Design review of an antibody Fv against RsfS

The starting design is an antibody Fv whose heavy and light variable domains both rest on the target, the ribosomal silencing factor RsfS from Actinomycetota.

Starting design: VH: QVQLVQSGAEVKKPGASVKVSCKAFGYTFTDYAIHWVRQAPGQGLEWVGWIDPDGGYTRYAQKFQGRVTMTRDTSISTAYMELSRLRSDDTAVYYCARGGEDIPQAMDSWGQGTMVTVSS VL: DIQMTQSPSSVSASVGDRVTIACQASQYIILIFNWYQQRPGKAPQLLIYAASRLQSGVPSRFSGSGSGTDFTLTINSLQPEDFATYYCQQFSVNSLTFGGGTKLEIK

Target: MNNQGKSPDLKSLEQRVRPSNPGGEPDPAVIHDRVRRAATIAVDLKADEVKILDMRELVTYTDYLLLCTGRNSRLTKRIAEDIGFKLKEEAGLLPRGTEGTSDGDWILLDFLDFVVHIFTPEAREFYRLDTLWKQAPVEVVS

Computed backbone of the complex, before any changes:
């Protein structure tokens, strides 16, 4: 938070604010369709253990997490690129933030209303995000 | 009860290397991550990196990439951190810490610390 | 990297007081946020993990709250053994960083 004339990154600093979409507030069904589309893109590229976690009753910063595993860092990078490209082409949707693309063992795409996590198998087991949020309802996508 | 016991204090000259050990007791060593965190005198905490003892997967803080190597010997439940090309600003207490079972990113048990002093 | 700014850097309080320590991240935290206590001459100890979950064995007078960029640690009914330095910690894909610490001094 800051002085009244300015805002750093989120500005303002208040609670996390999800940006308005041009057509108004996002429909919850549209958010779910977008994360399912990202999951389908991952499955089409042969990702393993593709799961959507429903975070809406657990945290305030996002509605869904997508967890998936690519067999190596080349595949994790390809999955991230295809999700980014296809969601931009199909829905005009860009991630607000992207982390981990240089190493590729764990890539994060932050679309605000959902967050995509793409792991190599070793990173998936090591970081254990599945167990961090084991209370979340899980949708397995195959 | 969980306990991490570290090797004793070290005094090193600039340019040398140091290898600190961390022996685990009271739990299954390979089930939990081991972090290394340092603290320079009068300063805050600084993460160095971590290791998965099951398989040896490691990740290092960017500042230490190329100078640190983390290893383990599962037969004696011991983790190691080796820091090379030491400088005077590497003087610190070096802690090992165990990551939690469900949340490895939270350090739920800490060793006693190992003082490493680098001076000419 | 995500910078963690703790405030205040030090605070004096009396036994029985309520103390609140703040930590502000330069970007909002979407993974993990934890709190540690370090008594003088001792190793740190985990107090709060995942922003608000109390570590086993930690007295219930400690609590954590917050999300996004703003996190707080609260100590209700301060005790003499709570004299320590408190560190916040975040974890992100690119880094694990600690705040600069808040030294709590008991009057």
């Amino acid at each position: 938070m800051n002085n009244q004339g300015k805002s750093p990154d989120l500005k303002s600093l208040e609670q996390r604010v999800r940006p308005s979409n041009p057509g108004g507030e996002p429909d919850p069904a549209v958010i779910h369709d977008r994360v399912r589309r990202a999951a389908t893109i991952a499955v089409d590229l042969k990702a393993d253990e593709v799961k959507i976690l429903d975070m809406r009753e657990l945290v305030t910063y996002t509605d869904y997490l997508l967890l998936c595993t690519g067999r190596n860092s080349r595949l994790t990078k390809r999955i991230a690129e295809d999700i980014g490209f296809k969601l931009k082409e199909e829905a005009g949707l860009l991630p607000r933030g992207t982390e981990g693309t240089s190493d590729g063992d764990w890539i994060l795409l932050d679309f605000l209303d959902f967050v995509v996590h793409i792991f190599t198998p070793e990173a998936r087991e090591f970081y254990r995000l599945d167990t961090l949020w084991k209370q979340a309802p899980v949708e397995v996508v195959s | 009860q969980v306990q991490l016991v570290q090797s004793g204090a070290e005094v090193k000259k600039p340019g040398a290397s140091v290898k600190v050990s961390c022996k685990a007791f009271g739990y299954t060593f390979t089930d939990y991550a081991i972090h290394w965190v340092r603290q320079a005198p009068g300063q805050g905490l600084e993460w160095v990196g971590w290791i998965d003892p099951d398989g040896g997967y490691t990740r290092y803080a960017q500042k230490f990439q190329g100078r640190v190597t983390m290893t383990r010997d599962t037969s004696i439940s011991t983790a190691y951190m080796e820091l090379s090309r030491l400088r005077s600003d590497d003087t610190a207490v070096y802690y090992c810490a165990r990551g939690g079972e469900d949340i490895p990113q939270a350090m739920d048990s800490w060793g006693q610390g190992t003082m490493v002093t680098v001076s000419s | 990297d995500i910078q963690m700014t703790q405030s205040p850097s030090s605070v004096s309080a009396s036994v029985g007081d309520r103390v609140t320590i703040a930590c502000q991240a330069s970007q909002y935290i979407i993974l993990i946020f934890n709190w540690y206590q370090q008594r003088p001459g001792k190793a740190p100890q985990l107090l709060i993990y995942a922003a608000s979950r109390l570590q086993s064995g930690v007295p219930s007078r400690f609590s954590g709250s917050g999300s996004g960029t703003d996190f707080t640690l609260t100590i209700n009914s301060l005790q003499p053994e709570d004299f320590a330095t408190y560190y916040c910690q975040q974890f992100s894909v690119n880094s694990l960083t600690f705040g600069g610490g808040t030294k709590l001094e008991i009057k």

Numbering is sequential along each chain, not by an antibody scheme, and binder residues are labelled heavy or light. All structures and changes in binding are computed predictions, unconfirmed by measurement.

The heavy chain covers a largely helical stretch of the target. Heavy A33, W50, D52 and Y57 surround target F126, while CDR-H3 runs along target Y127, R128, T131 and L132 and reaches K134. Heavy R59 forms salt bridges with target D103 and D105 in a nearby loop. The light chain lies mainly on the target's strands, where light L31, F91 and V93 meet target W106 and light Y28 hydrogen-bonds to target D110. This design is the first running best.

Round 1 tries light I30E, which underperforms the running best by a wide margin in silico. The CDR-L1 isoleucine only grazes target Y61, and the variant cannot be placed reliably on the target. A plausible cause is that the glutamate brings a charge near hydrophobic target L108 and V115, with acidic E99 and D110 also close by. The isoleucine stays.

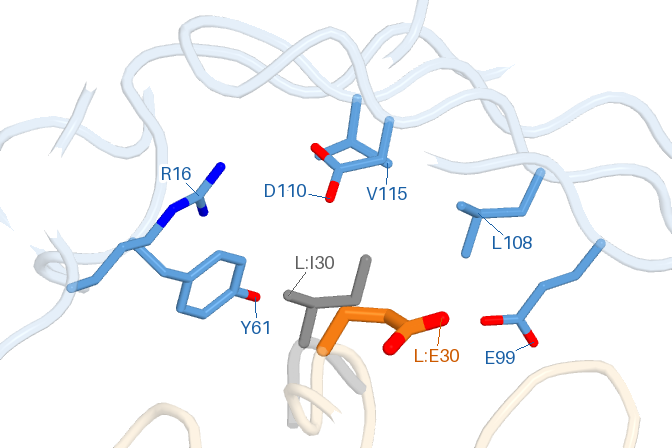
Light I30E laid onto the earlier pose near target Y61, L108 and D110, with the old side chain gray, the new one orange and target residues blue. The close-ups each come from a single predicted structure, whose polar contacts are dashed; a bond that most other predictions lack is treated as absent in the text.

Round 2 combines heavy D52I/light I30L and is expected to hurt badly. Heavy D52 had rested against target F126 and light I30 had brushed target Y61, but no dependable pose emerges for the variant. Either losing a small polar group beside that ring or reshaping the light-chain side chain could be responsible. Neither mutation is kept.

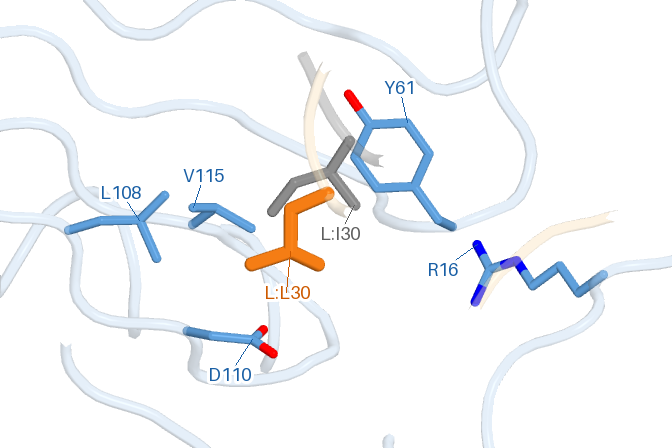
Light I30L among target Y61, L108, D110 and V115.

In round 3, light N94S leaves predicted binding about level. The CDR-L3 asparagine skims target E99 and G100, and the serine makes a backbone hydrogen bond to E99. Such a bond may do little more than replace one to water, and the running best is unchanged.

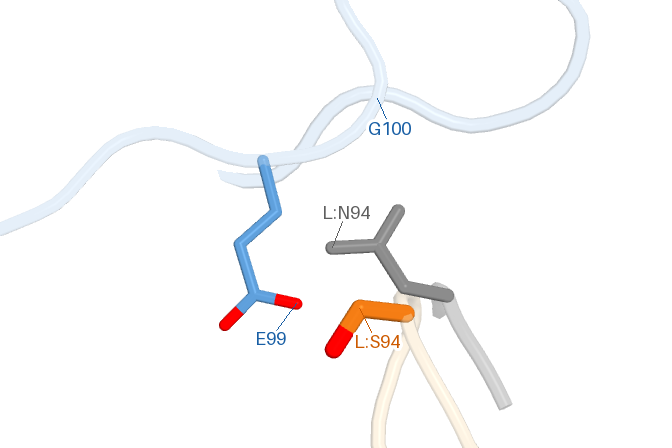
Light N94S beside target E99 and G100.

Heavy D102E, in round 4, is expected to make little difference. The CDR-H3 aspartate has a backbone hydrogen bond to target T131 and a salt bridge with target K134. The longer glutamate keeps only faint contact with T131, and the shifted pose loses the bond from light Y28 to target D110. These polar links therefore seem dispensable, though the mutation is not adopted.

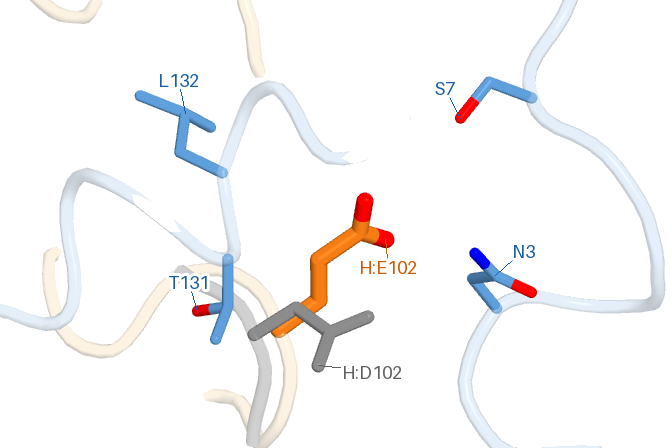
Heavy D102E near target T131 and L132, with the old binder laid onto the new pose.

Round 5 brings heavy I51L/light Y28F, and the pair underperforms in silico. Heavy position 51 hardly reaches target F126 with either side chain. At light 28, removing the hydroxyl gives up the hydrogen bond to target D110, and the ring settles on target K11 as the pose moves. That is the more visible change, but round 4 lost the same bond without penalty, so the bond alone is an unlikely explanation. Both mutations are dropped.

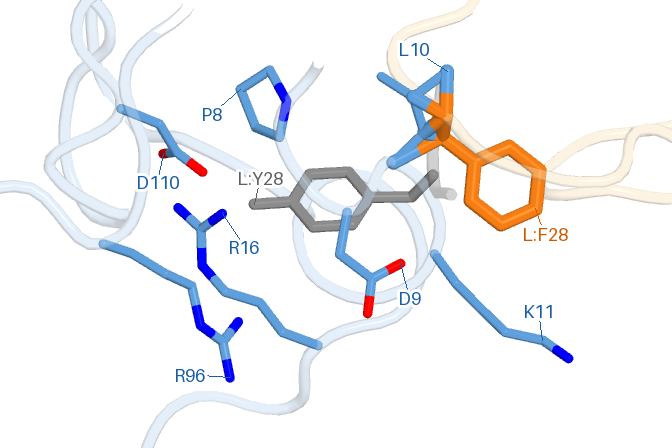
Light Y28F with target K11, R16, R96 and D110.

Round 6 tests heavy R59N, which is expected to hurt severely. The CDR-H2 arginine pairs with both target D103 and D105, and the asparagine variant has no trustworthy pose. Shorter and uncharged, asparagine presumably cannot engage this acidic loop in the same way. The arginine stays.

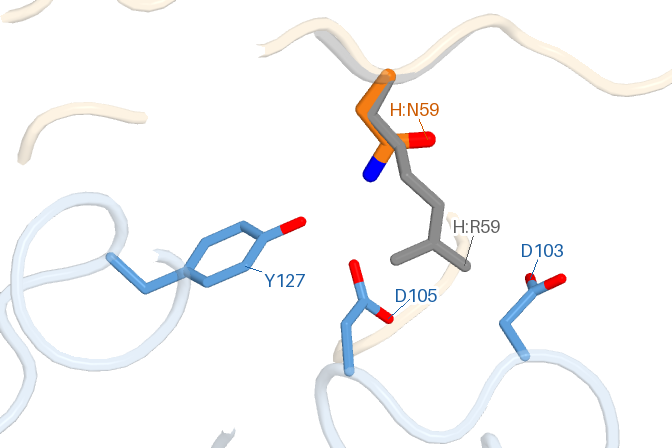
Heavy R59N laid onto the earlier pose by target D103, D105 and Y127.

With light F91L, round 7 outperforms the running best in silico. The CDR-L3 leucine lies against target W106 and Y127, just as the phenylalanine did, but the pose adjusts and heavy Y57 gains contact with target E122. A smaller hydrophobic side chain at these two rings may let the whole Fv seat more comfortably. Light L91 is carried forward.

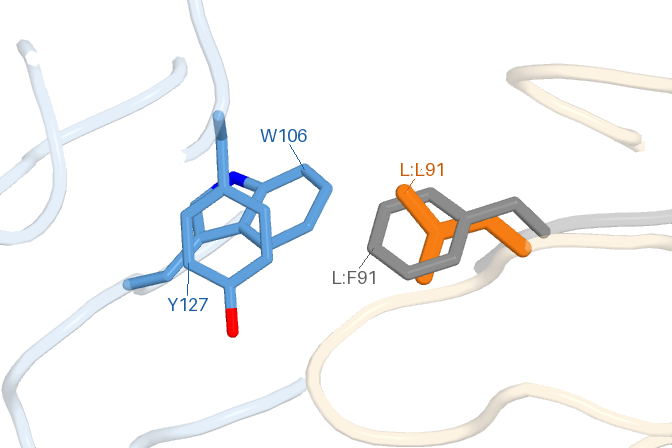
Light F91L against target W106 and Y127.

Round 8 makes heavy Y57I/light Q27M, a combination expected to hurt. Heavy Y57 hydrogen-bonds to target D105 and lies across target E122, A123 and F126, whereas isoleucine only brushes E122. In the altered pose, light M27 makes fuller contact with target E99 than the glutamine did. Losing a ring and hydroxyl that link the target's helix and loop probably outweighs that gain, although the mutations are not tested apart. Neither is retained.

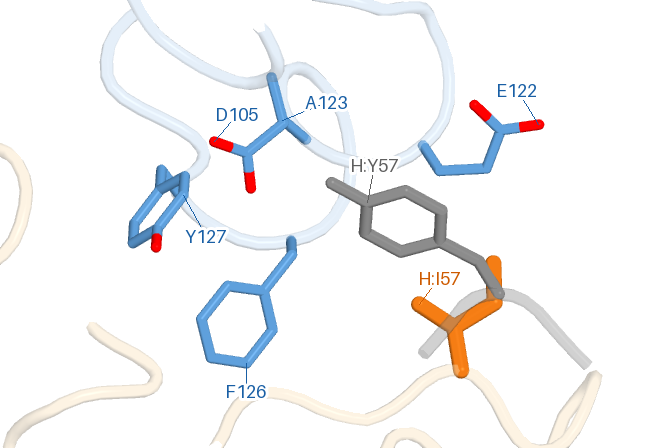
Heavy Y57I near target D105, E122, A123 and F126.

Light Y28N/R53S, in round 9, roughly ties the running best in silico. Light Y28 at this stage bonds to the backbone of target V17 and Y61 and also contacts R18, P19 and R96, while light R53 bonds to the backbone of target L132. Their replacements merely skim the target, the asparagine at E99 and the serine at P8 and D9. As the Fv moves, heavy I103 leaves target L132, but light A50 meets target P8 and light S52 bonds to target S12. These gains may offset the losses, and the pair is set aside.

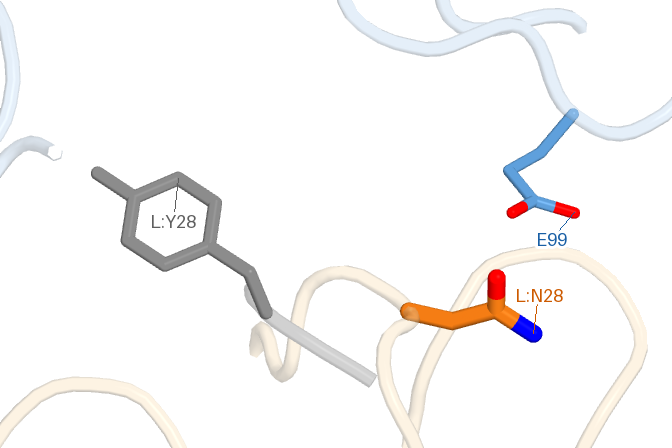
Light Y28N near target E99, with the old binder laid onto the new pose.

Round 10 pairs heavy R59H/light N94L and underperforms in silico. Histidine loses the salt bridges to target D103 and D105 and only grazes T101 and Y127, while light position 94 remains peripheral. The pose shifts, adding a bond from light S67 to target T60 and contact between light V93 and target G100, but taking heavy Y57 off target A123. Given round 6, the short and mostly neutral histidine is the likelier cause. The running best stands.

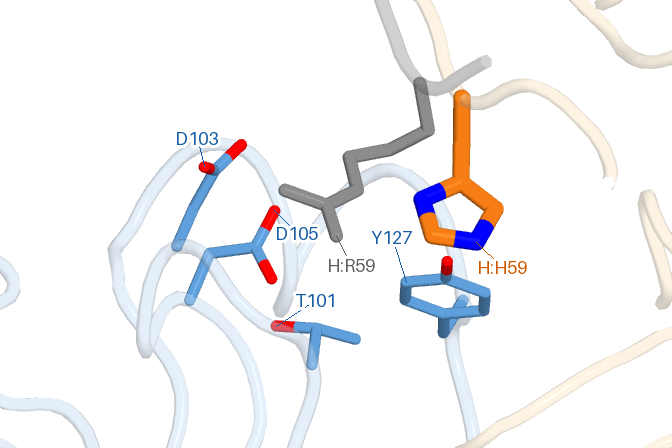
Heavy R59H with target T101, D103, D105 and Y127.

In round 11, heavy R59Y is expected to hurt greatly. The arginine had lain against target D103 while pairing with it and D105, and the tyrosine variant yields no reliable pose. Since a large side chain does not stand in for arginine either, the common thread at this position appears to be the loss of a far-reaching positive charge. Heavy R59 remains.

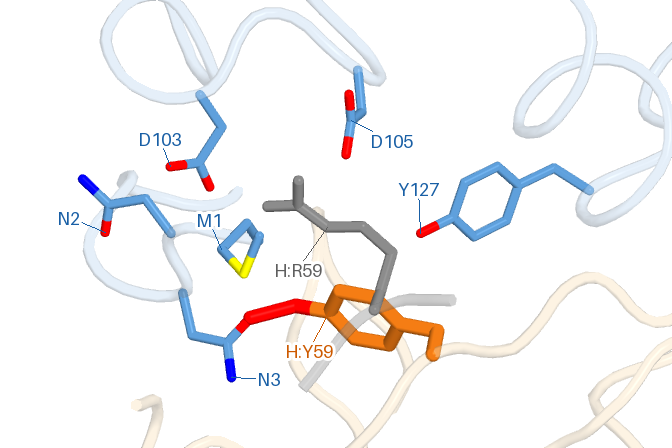
Heavy R59Y near target D103, D105 and Y127.

Round 12 introduces heavy D54K/light I29R, which together are expected to help. Heavy D54 had no lasting target contact, and the lysine forms a salt bridge with target E125 on the helix. Light I29 had rested on target D110, and in the adjusted pose the arginine keeps that contact, adds target L108 and forms salt bridges with E99 and D110. Both mutations set positive charge against acidic surface, a reasonable explanation, though this round cannot divide the credit. Both join the running best.

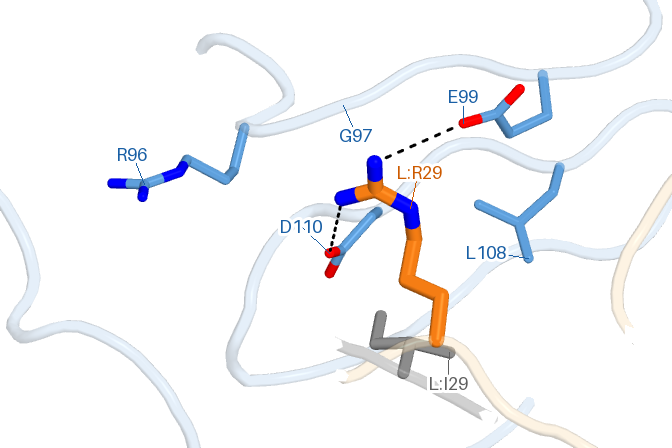
Light I29R among target E99, L108 and D110.

Heavy T58K/I103V follows in round 13 and outperforms the running best in silico. Heavy position 58 has no persistent target contact before or after, and valine at heavy 103 sits on target L132 as isoleucine did. The contacts do not explain the gain. Both mutations are carried forward.

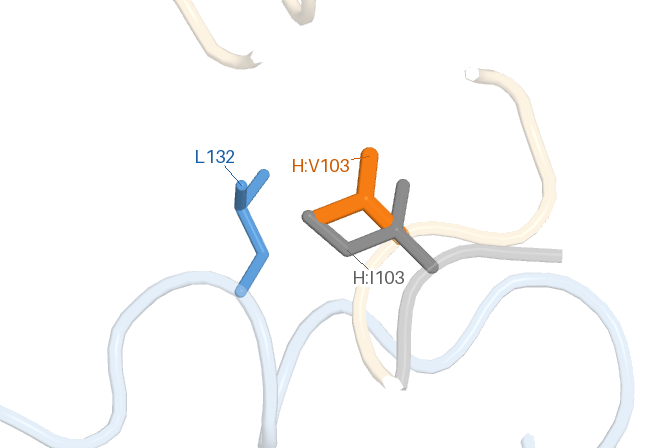
Heavy I103V beside target L132.

Round 14 tries light R29T, with essentially no change in predicted binding. The arginine's salt bridge to target E99 disappears, and its contact with target D110 dwindles to a slight touch. The bridge thus seems to contribute little here, which hints that heavy K54 mattered more in round 12. The running best keeps the arginine.

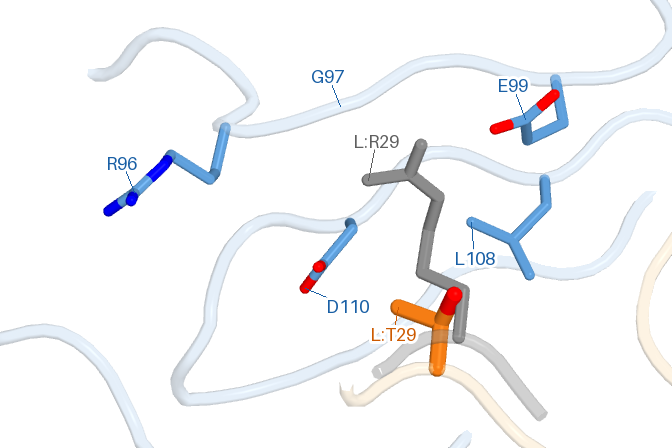
Light R29T near target E99, L108 and D110.

Round 15, heavy Y57K/light V93W, underperforms in silico. The lysine makes a salt bridge with target D105 but abandons the tyrosine's contacts with target E122, A123, F126 and Y127. The tryptophan keeps the valine's contacts with target E99, W106 and L108, adding G100 and a hydrogen bond to the W106 backbone. With the pose displaced, heavy R59 gains a bond to target Y127 and light Y28 stops resting on target D110. As in round 8, losing the tyrosine's cover of the helix is a plausible cost, although the tryptophan's bulk could also contribute. Both are discarded.

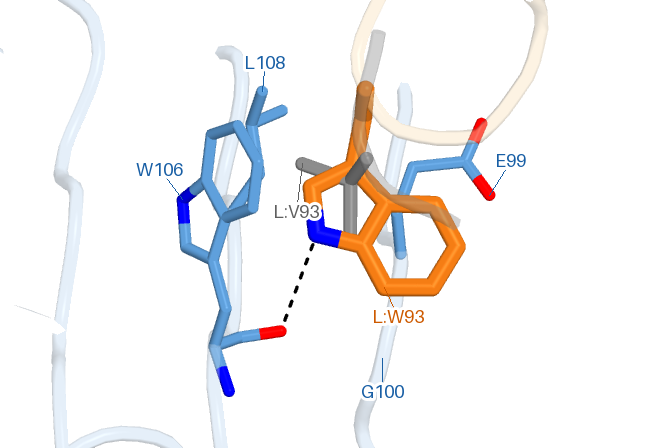
Light V93W with target E99, G100, W106 and L108.

In round 16, heavy I51V/light L91Q is expected neither to help nor to hurt. Heavy position 51 loses its marginal touch on target F126. Light L91 had pressed against target W106, whereas glutamine only skims W106 and Y127, and light Y28 loses its packing against target D110. This tolerance suggests that the benefit in round 7 owed more to removing the bulky ring than to leucine's hydrophobicity. The pair is not taken up.

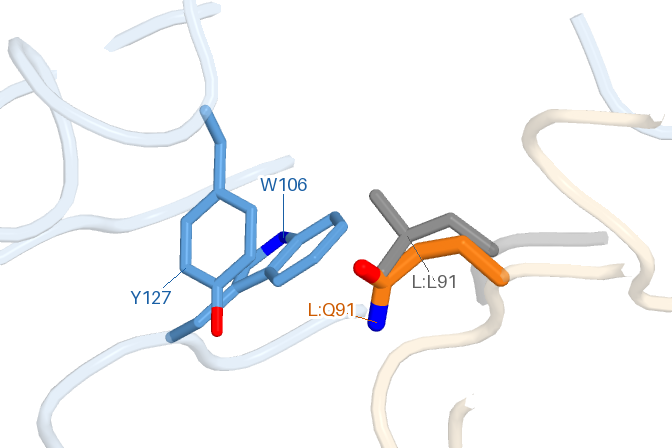
Light L91Q beside target W106 and Y127.

Round 17 makes light L31S, which outperforms the running best in silico. The CDR-L1 leucine had contacted target W106 and H117, and the serine has no consistent partner. Elsewhere, light I30 settles onto target Y61, light R29 onto target E99 and heavy P104 onto target Y127. Meanwhile light Y28 lets go of target D110, and heavy Q105 loses its bond to the target Y127 backbone. Trimming this side chain may give its neighbours room to fit more closely, and the serine is kept.

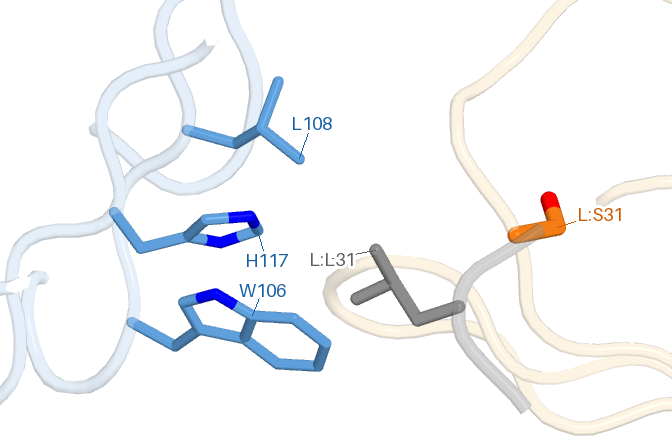
Light L31S near target W106, L108 and H117.

The best design overall carries heavy D54K/T58K/I103V and light I29R/L31S/F91L. It far outperforms the starting design in silico, and its interface is modelled with confidence.

Final design: VH: QVQLVQSGAEVKKPGASVKVSCKAFGYTFTDYAIHWVRQAPGQGLEWVGWIDPKGGYKRYAQKFQGRVTMTRDTSISTAYMELSRLRSDDTAVYYCARGGEDVPQAMDSWGQGTMVTVSS VL: DIQMTQSPSSVSASVGDRVTIACQASQYRISIFNWYQQRPGKAPQLLIYAASRLQSGVPSRFSGSGSGTDFTLTINSLQPEDFATYYCQQLSVNSLTFGGGTKLEIK

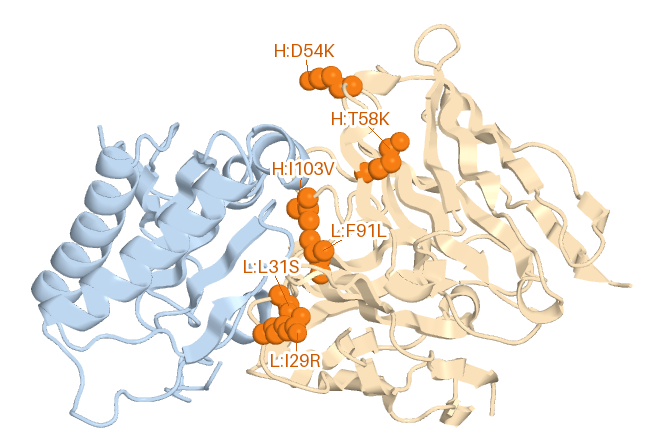
The whole final complex, with the target pale blue, the binder pale orange and side chains that differ from the start as orange spheres.

For this target, the predictions favor a binder that holds the helix around target F126 and Y127 together with the neighbouring acidic loop. The clearest preference is arginine at heavy 59, facing target D103 and D105. Tyrosine at heavy 57 appears to link loop and helix, and lysine at heavy 54 suits target E125, though the evidence for both comes from paired mutations. Heavy A33, W50 and D52 surround target F126 in both the starting and final models, and CDR-H3 follows the stretch from target R128 to K134.

Over the target's strands, the predictions favor modest side chains: leucine over phenylalanine at light 91 and serine over leucine at light 31. Valine at light 93 covers target W106 and L108, and isoleucine at light 30 lies on target Y61, L108 and V115. Light 29, light 94 and heavy 102 each tolerate a single substitution, so their polar contacts look less important. The changes to avoid are removing the charge at heavy 59, placing an acid at light 30 and, less certainly, giving up the ring at heavy 57. Added contacts at one residue are a poor guide to predicted binding here, since a smaller side chain can do more for the fit of the whole interface.